Substitutions in a minibinder against a Pisolithus PARP domain

The target is a PARP catalytic domain-containing protein from Pisolithus.

Target sequence: MAPVLLYHATPSKFVDDIKAGIKLDRAKPRTDFRRESQAFYLTDNEHIAKTVMTEEVRGFENHPTSVMTFSLELEGLKVKKFSNVLTGEALNEWREHVAYCRLYQKKGVPLPHPPPTVTGNYDVIIGWMSTRKGGQHEPVDSHVWQYAILTEHALSKLKFVKVE

Starting binder sequence: MSSEALDKMSESVKEKLREQIRELSKGYIGSNYEVEKENEDVNLQFMDFLDEVSDKYGLDFFDVKELER

Backbone model:
Amino acid sequence: MAPVLLYHATPSKFVDDIKAGIKLDRAKPRTDFRRESQAFYLTDNEHIAKTVMTEEVRGFENHPTSVMTFSLELEGLKVKKFSNVLTGEALNEWREHVAYCRLYQKKGVPLPHPPPTVTGNYDVIIGWMSTRKGGQHEPVDSHVWQYAILTEHALSKLKFVKVE
Amino acid sequence: MSSEALDKMSESVKEKLREQIRELSKGYIGSNYEVEKENEDVNLQFMDFLDEVSDKYGLDFFDVKELER
């Protein structure tokens, strides 16, 4: 099985620290596929990384931005791949996962039970990048397909290739 | 390019949003991976704002960038 090429847009000032070691044990609330701690997100679409994700990173202050290329060996990893449909009931597993991970927790209100995809101990989760429309989470209009690296085991299979 | 959601908005509402965007986006770094914690509060605050404008006006992040242009 051939490795997949994956692309990560980041502020240029983070490139050296990312090359020195990706840290997943930091608190990072409310991302698409992980609620409590940091995941490392990449796309398999170089064009999307260089356009959509780069524009997100550049923000409103035009932060200098780089696209890092990685190679990931998927063999031996526990992978959850969500449906690649854009609408309908087949997407509901993804919607429930994202809704749980991004849910704002109001003080004193307990979280609902996490869905099985959250507690499934996956190394990598693959699916659409979300946006919020009318109080619900849906795939972003630009249809960004992303890989979330969740474990040290998966990180051991992720190799830096180049930065541009 | 403007989205359908942006096209439906009055100019007075757009101008109020532009002011909020300018204030709340100071220091925002749009990265899902953080090396340092200094911007965490700013990022969370701006993410909450993005959720609110999405709920109220149907705007996504790129619509919000288009407003600021």
């Amino acid at each position: 099985m051939a490795p997949v090429l994956l692309y990560h847009a980041t502020p240029s000032k983070f490139v050296d620290d990312i090359k020195a070691g990706i840290k997943l044990d930091r608190a990072k609330p409310r991302t698409d596929f992980r609620r409590e701690s940091q995941a490392f997100y990449l796309t398999d679409n170089e064009h999307i990384a260089k356009t959509v994700m780069t524009e997100e990173v550049r923000g409103f202050e035009n932060h200098p931005t780089s696209v890092m290329t990685f190679s990931l060996e998927l063999e031996g990893l526990k992978v959850k791949k969500f449906s690649n449909v854009l609408t309908g009931e087949a997407l509901n597993e993804w919607r429930e996962h994202v809704a749980y991970c991004r849910l704002y927790q109001k003080k004193g209100v307990p979280l609902p039970h996490p869905p099985p995809t959250v507690t499934g101990n996956y190394d990598v989760i693959i699916g659409w990048m979300s946006t919020r429309k009318g109080g619900q989470h849906e795939p972003v209009d630009s249809h960004v397909w992303q890989y979330a690296i969740l474990t040290e085991h998966a990180l051991s299979k992720l190799k830096f290739v180049k930065v541009e | 390019m403007s989205s359908e959601a942006l096209d439906k908005m009055s100019e007075s509402v757009k101008e109020k949003l532009r002011e909020q965007i300018r204030e709340l986006s100071k220091g925002y770094i749009g990265s899902n991976y953080e090396v340092e914690k200094e911007n965490e509060d700013v990022n969370l605050q701006f993410m909450d704002f993005l959720d609110e404008v999405s709920d109220k006006y149907g705007l996504d992040f790129f619509d919000v960038k288009e407003l600021e242009r």

All structures and binding outcomes here are predictions from modeling, not measurements.

The starting binder is the first template, the design to beat. Its loop residue Tyr33 packs against target Ile18, Ile22, Gln38 and Phe40 and hydrogen-bonds to Lys23's backbone, while its Lys37 grazes target Ala27. Does the Tyr33→Leu, Lys37→Ile variant weaken or strengthen association?

Prediction: Weakens it. Leu33 lies against target Pro11 and Val57 instead, and Ile37 meets target Lys28. Leucine may be too small for the tyrosine's pocket, though either substitution could contribute.

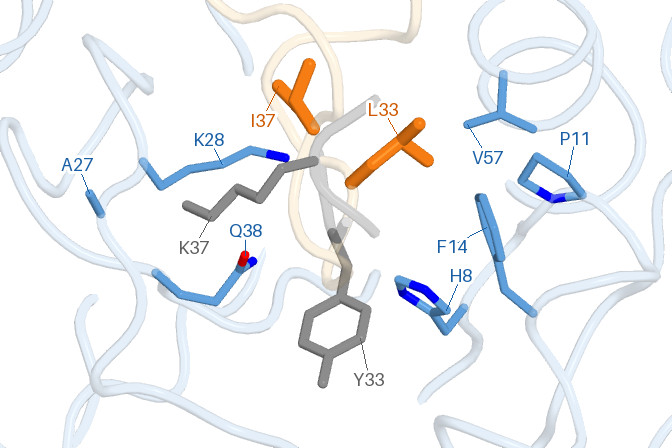
Tyr33→Leu and Lys37→Ile near target Pro11, Lys28 and Val57, with old side chains gray, new ones orange and target residues blue. Only one of the repeated predictions is pictured each time, with dashes for its possible hydrogen bonds; only those that persist from model to model count as bonds in the text.

Phe62, in the binder's last helix, touches target Val52. Does Phe62→Trp strengthen binding?

Prediction: Yes, it strengthens binding. Tryptophan keeps Val52 and also reaches target Glu55 and Glu56, so its broader ring probably covers more of that helix. This variant becomes the template.

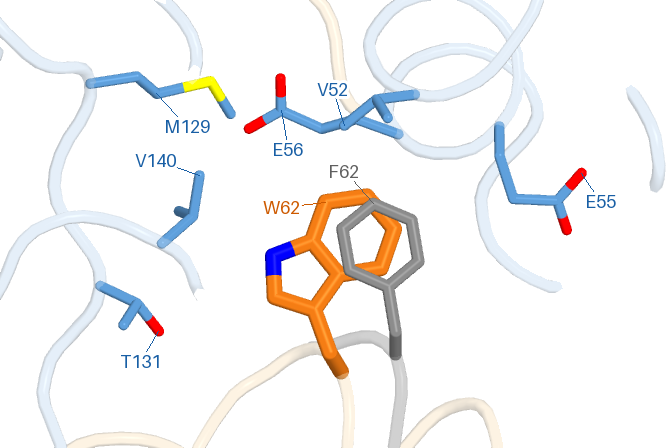
Phe62→Trp near target Val52, Glu55 and Glu56.

Nearby, binder Lys65 forms a salt bridge with target Glu55, hydrogen-bonds to the Glu55 and Gly59 backbones and rests against Phe60. Is Lys65→Asn enhancing, neutral or detrimental for affinity?

Prediction: Strongly detrimental. The complex cannot be modeled reliably, so the new contacts are unknown. Asparagine presumably lacks the reach and charge to replace lysine.

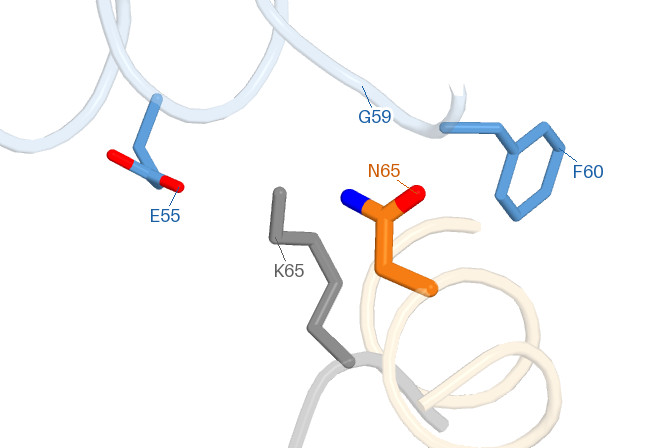
Lys65→Asn near target Glu55, Gly59 and Phe60.

Binder Tyr33 occupies its pocket, and binder Asp55 pairs with target Arg132. Does the Tyr33→Trp, Asp55→Leu variant weaken or strengthen association?

Prediction: Weakens it greatly. Trp33 gains target Phe14 but loses the hydrogen bond to Lys23, and Leu55 only brushes target Arg132. Either lost polar interaction could outweigh the extra packing.

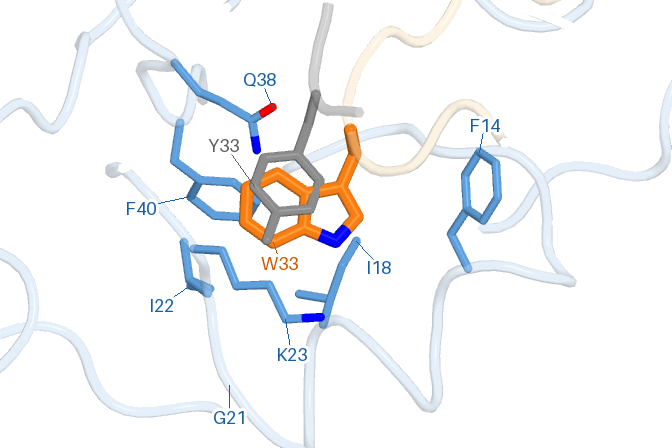
Tyr33→Trp near target Phe14, Ile18, Lys23 and Phe40.

Ser54, in the binder's third helix, hydrogen-bonds to the backbones of target Arg132, Gly134 and Gly135, while binder Asp63 pairs with target Lys133. Does combining Ser54→Asp with Asp63→Glu strengthen binding?

Prediction: Yes, binding is stronger. Asp54 keeps both glycine bonds and adds a salt bridge to Arg132, and Glu63 retains Lys133. Extra negative charge plausibly suits this basic stretch, though neither substitution is tested alone. Both enter the template.

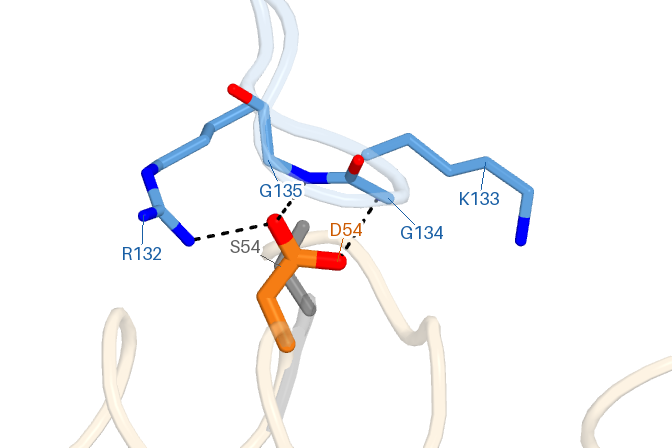
Ser54→Asp near target Arg132, Lys133, Gly134 and Gly135.

Binder Glu34 forms a salt bridge with target Lys28, and its backbone hydrogen-bonds to target Arg26 and Gln38. Is Glu34→Arg enhancing, neutral or detrimental for affinity?

Prediction: Neutral, so the template stays. Arginine puts a like charge beside Lys28 but keeps both backbone bonds, suggesting that the salt bridge contributes little.

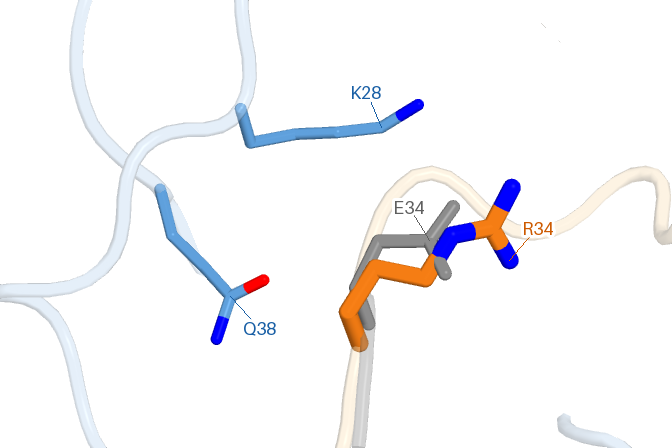
Glu34→Arg near target Lys28 and Gln38.

Binder Glu34 therefore keeps those contacts, while Glu40, in the third helix, skims target Ala27 and Pro29. Does the Glu34→Ile, Glu40→Leu variant weaken or strengthen association?

Prediction: Strengthens it. Ile34 packs against target Phe14 and still bonds to Arg26's backbone, while Leu40 lies along target Lys28. An aromatic ring and lysine's hydrocarbon stem both suit nonpolar partners, which may explain the joint gain. Both substitutions are carried forward.

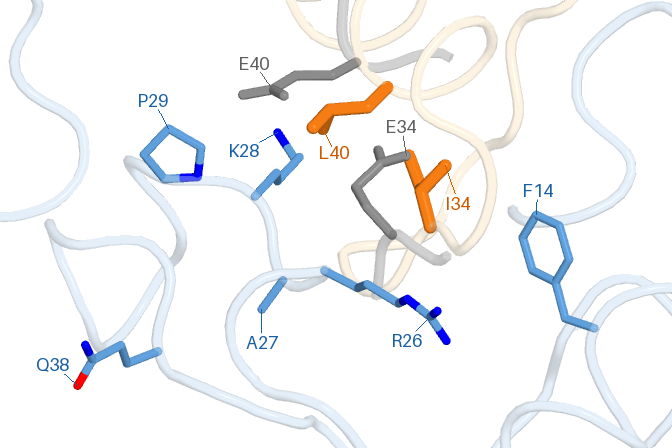
Glu34→Ile and Glu40→Leu near target Phe14, Arg26 and Lys28.

The backbone of binder loop residue Gly27 hydrogen-bonds to target Glu61. Does Gly27→Glu strengthen binding?

Prediction: No, binding gets weaker. The bond disappears, and Glu27 finds no lasting partner. The loop may need glycine's flexibility, or the two glutamates may repel.

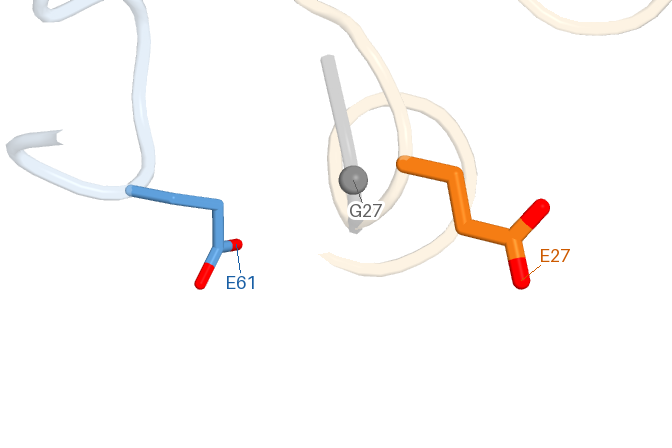
Gly27→Glu near target Glu61.

Binder Tyr28 rests on target Gly59 and Phe60, with a backbone bond to His63, and binder Glu68 also touches Phe60. Is Tyr28→Glu with Glu68→Ser enhancing, neutral or detrimental for affinity?

Prediction: Detrimental. Ser68 still touches Phe60, but Glu28 turns toward target Phe14 and forms a salt bridge with Lys13. Binder Ile29 loses its usual packing too, so the new charge pair may come at the cost of a disturbed loop.

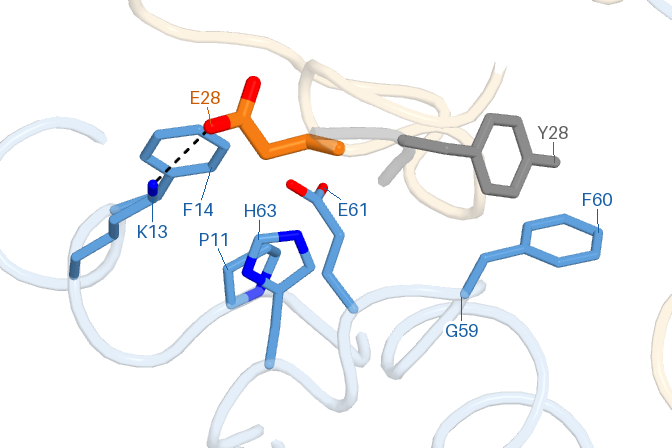
Tyr28→Glu near target Lys13, Phe14, Phe60 and His63.

Phe46, in the binder's third helix, contacts target Phe60, and binder Trp62 covers target Val52, Glu55 and Glu56. Does the Phe46→Ile, Trp62→Phe variant weaken or strengthen association?

Prediction: Weakens it sharply. The binder shifts, and neither new residue holds a stable contact. This reverses the earlier tryptophan gain, and shrinking position 46 may also loosen the grip on Phe60.

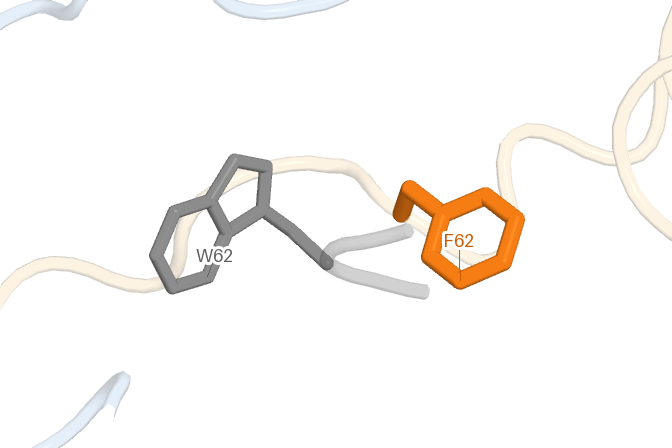
Trp62→Phe, with the old binder overlaid on the new pose and no target residue near enough to draw.

Ile21, in the binder's second helix, also contacts target Phe60, and binder Trp62 still spans target Val52, Glu55 and Glu56. Does Ile21→Val with Trp62→Phe strengthen binding?

Prediction: No, binding gets much weaker. The binder moves, Val21 loses Phe60, and Phe62 merely grazes target Thr131. Two smaller side chains probably anchor this region poorly, but their shares cannot be separated.

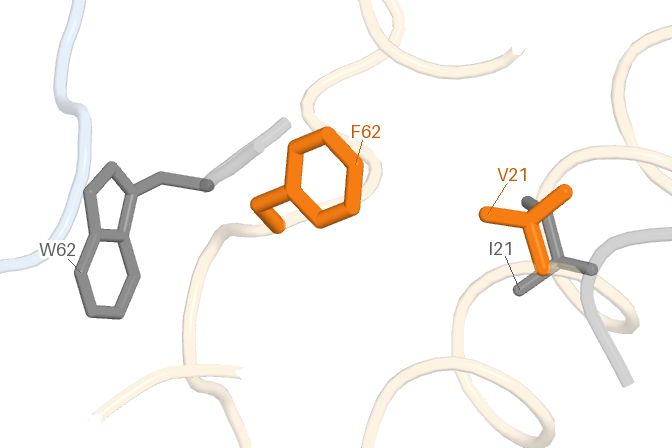
Trp62→Phe and Ile21→Val, with the old binder overlaid on the new pose and no target residue near enough to draw.

Binder Asp54 engages target Arg132 through Gly135, and Phe61, in the binder's last helix, touches target Glu56 and Phe60. Is Asp54→Asn with Phe61→Trp enhancing, neutral or detrimental for affinity?

Prediction: Detrimental. Trp61 adds target Gly59, but Asn54 contacts only Arg132, giving up the salt bridge and both glycine bonds. The lost charge is a likely cause, although the larger ring may contribute.

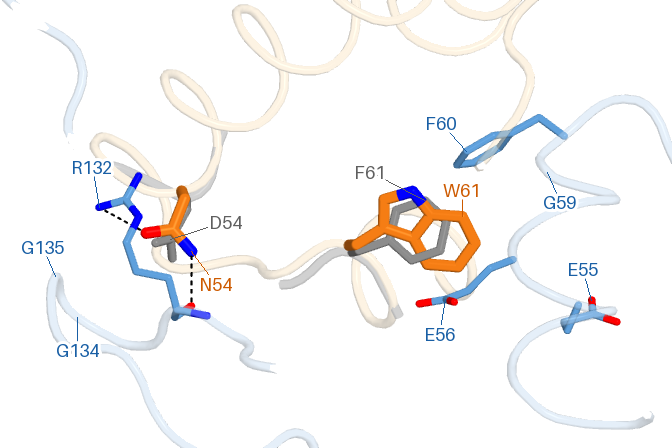
Asp54→Asn and Phe61→Trp near target Glu56, Gly59, Phe60 and Arg132.

Binder Ile34 lies against target Phe14, and binder Asp54 pairs with target Arg132. Does the Ile34→Glu, Asp54→Ser variant weaken or strengthen association?

Prediction: Weakens it greatly. Both restored residues make hydrogen bonds, but Glu34 leaves Phe14 and Ser54 cannot form the salt bridge. The packing, the charge or both appear to matter.

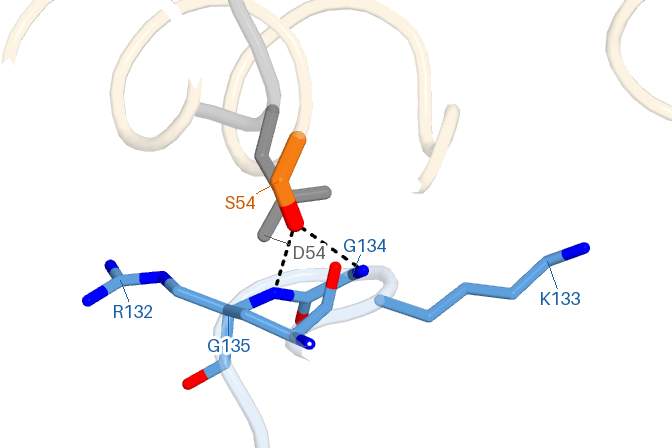
Asp54→Ser near target Arg132, Gly134 and Gly135.

In the binder's loops, Gly30 lightly touches target Glu56 and Val57, and Leu59 brushes target Arg132 and Lys133. Does Gly30→Arg with Leu59→Asp strengthen binding?

Prediction: No, binding is far weaker. Arg30 reaches target Glu56 and Gly59, but Asp59 finds no stable partner, and the binder shifts, pulling its Ile21 and Tyr28 off target Phe60. Position 30 may have little room for a side chain, or Leu59 may support the fold.

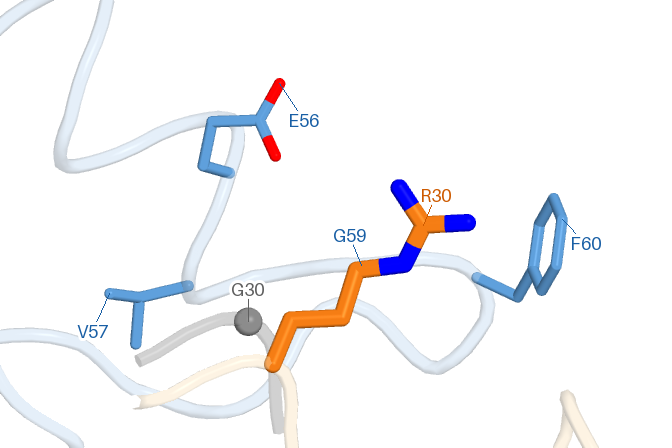
Gly30→Arg near target Glu56, Val57 and Gly59.

Binder Gly30 sits beside target Glu56 and Val57, while binder Glu36 pairs with target Lys13 and touches Phe14. Is Gly30→Val with Glu36→Asp enhancing, neutral or detrimental for affinity?

Prediction: Strongly detrimental. The binder is displaced, and neither new residue keeps a contact. Aspartate may be too short to reach Lys13, and valine may distort a loop that relies on glycine.

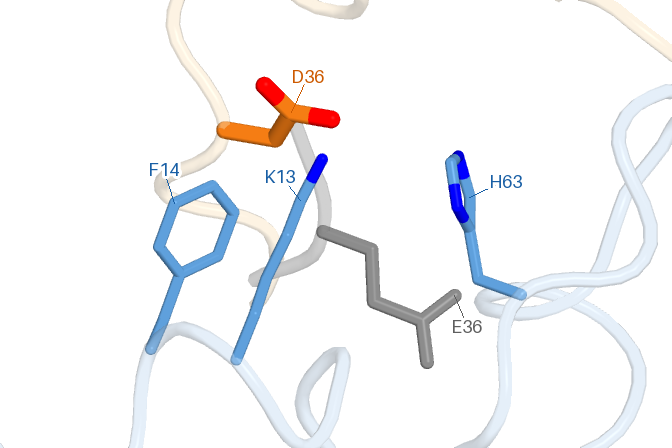
Glu36→Asp near target Lys13, Phe14 and His63, with the old binder overlaid on the new pose.

Binder Trp62 lies across target Val52, Glu55 and Glu56. Does the Trp62→His variant weaken or strengthen association?

Prediction: Weakens it greatly. His62 makes no lasting contact with the target. Together with the phenylalanine variants, this suggests that the site rewards a large, mostly nonpolar ring.

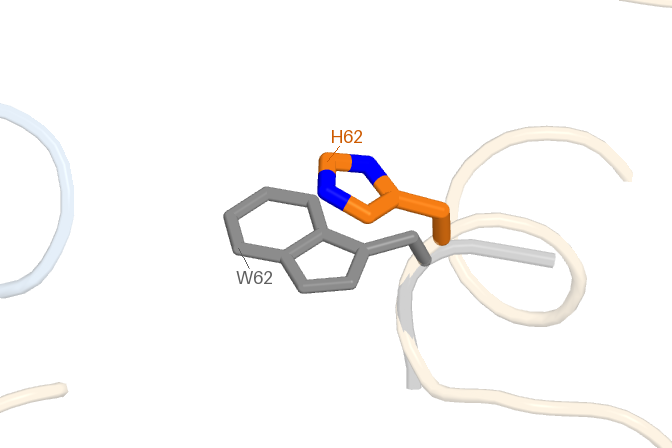
Trp62→His, with the old binder overlaid on the new pose and no target residue near enough to draw.

The best design is the last template, carrying Glu34→Ile, Glu40→Leu, Ser54→Asp, Phe62→Trp and Asp63→Glu. Its interface is modeled with confidence, and it is predicted to bind far more strongly than the starting binder.

Final binder sequence: MSSEALDKMSESVKEKLREQIRELSKGYIGSNYIVEKENLDVNLQFMDFLDEVDDKYGLDFWEVKELER

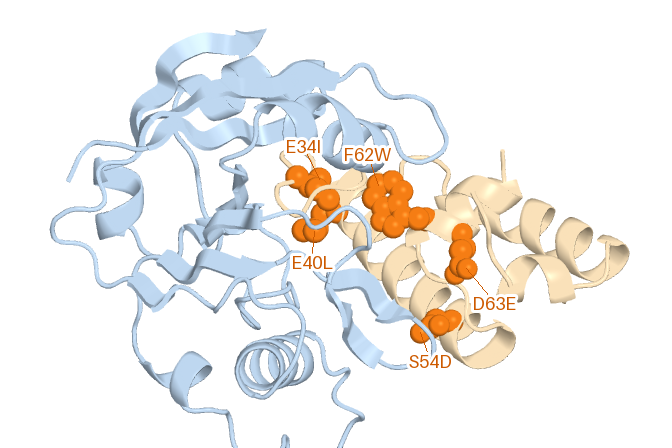
The whole final complex, with the target pale blue, the binder pale orange and side chains that differ from the start as orange spheres.

The predictions favor a binder that holds three regions. Along target Val52 to Phe60, they favor tryptophan at binder position 62 and a long, positive lysine at 65, with binder Ile21, Tyr28, Phe46 and Phe61 gathered around target Phe60. Along target Arg132 to Gly135, they favor acidic binder residues: Asp54, Asp55 and Glu63. Around target Lys13 to Lys28, they favor binder Tyr33 in its pocket, nonpolar Ile34 and Leu40, and the reach of Glu36.

The evidence is clearest for Trp62, Lys65 and Gly27, each changed alone, while the other preferences rest on paired substitutions or modeled contacts. The predictions argue against shrinking the anchoring side chains, removing negative charge beside target Arg132, or replacing the binder's loop glycines at 27 and 30.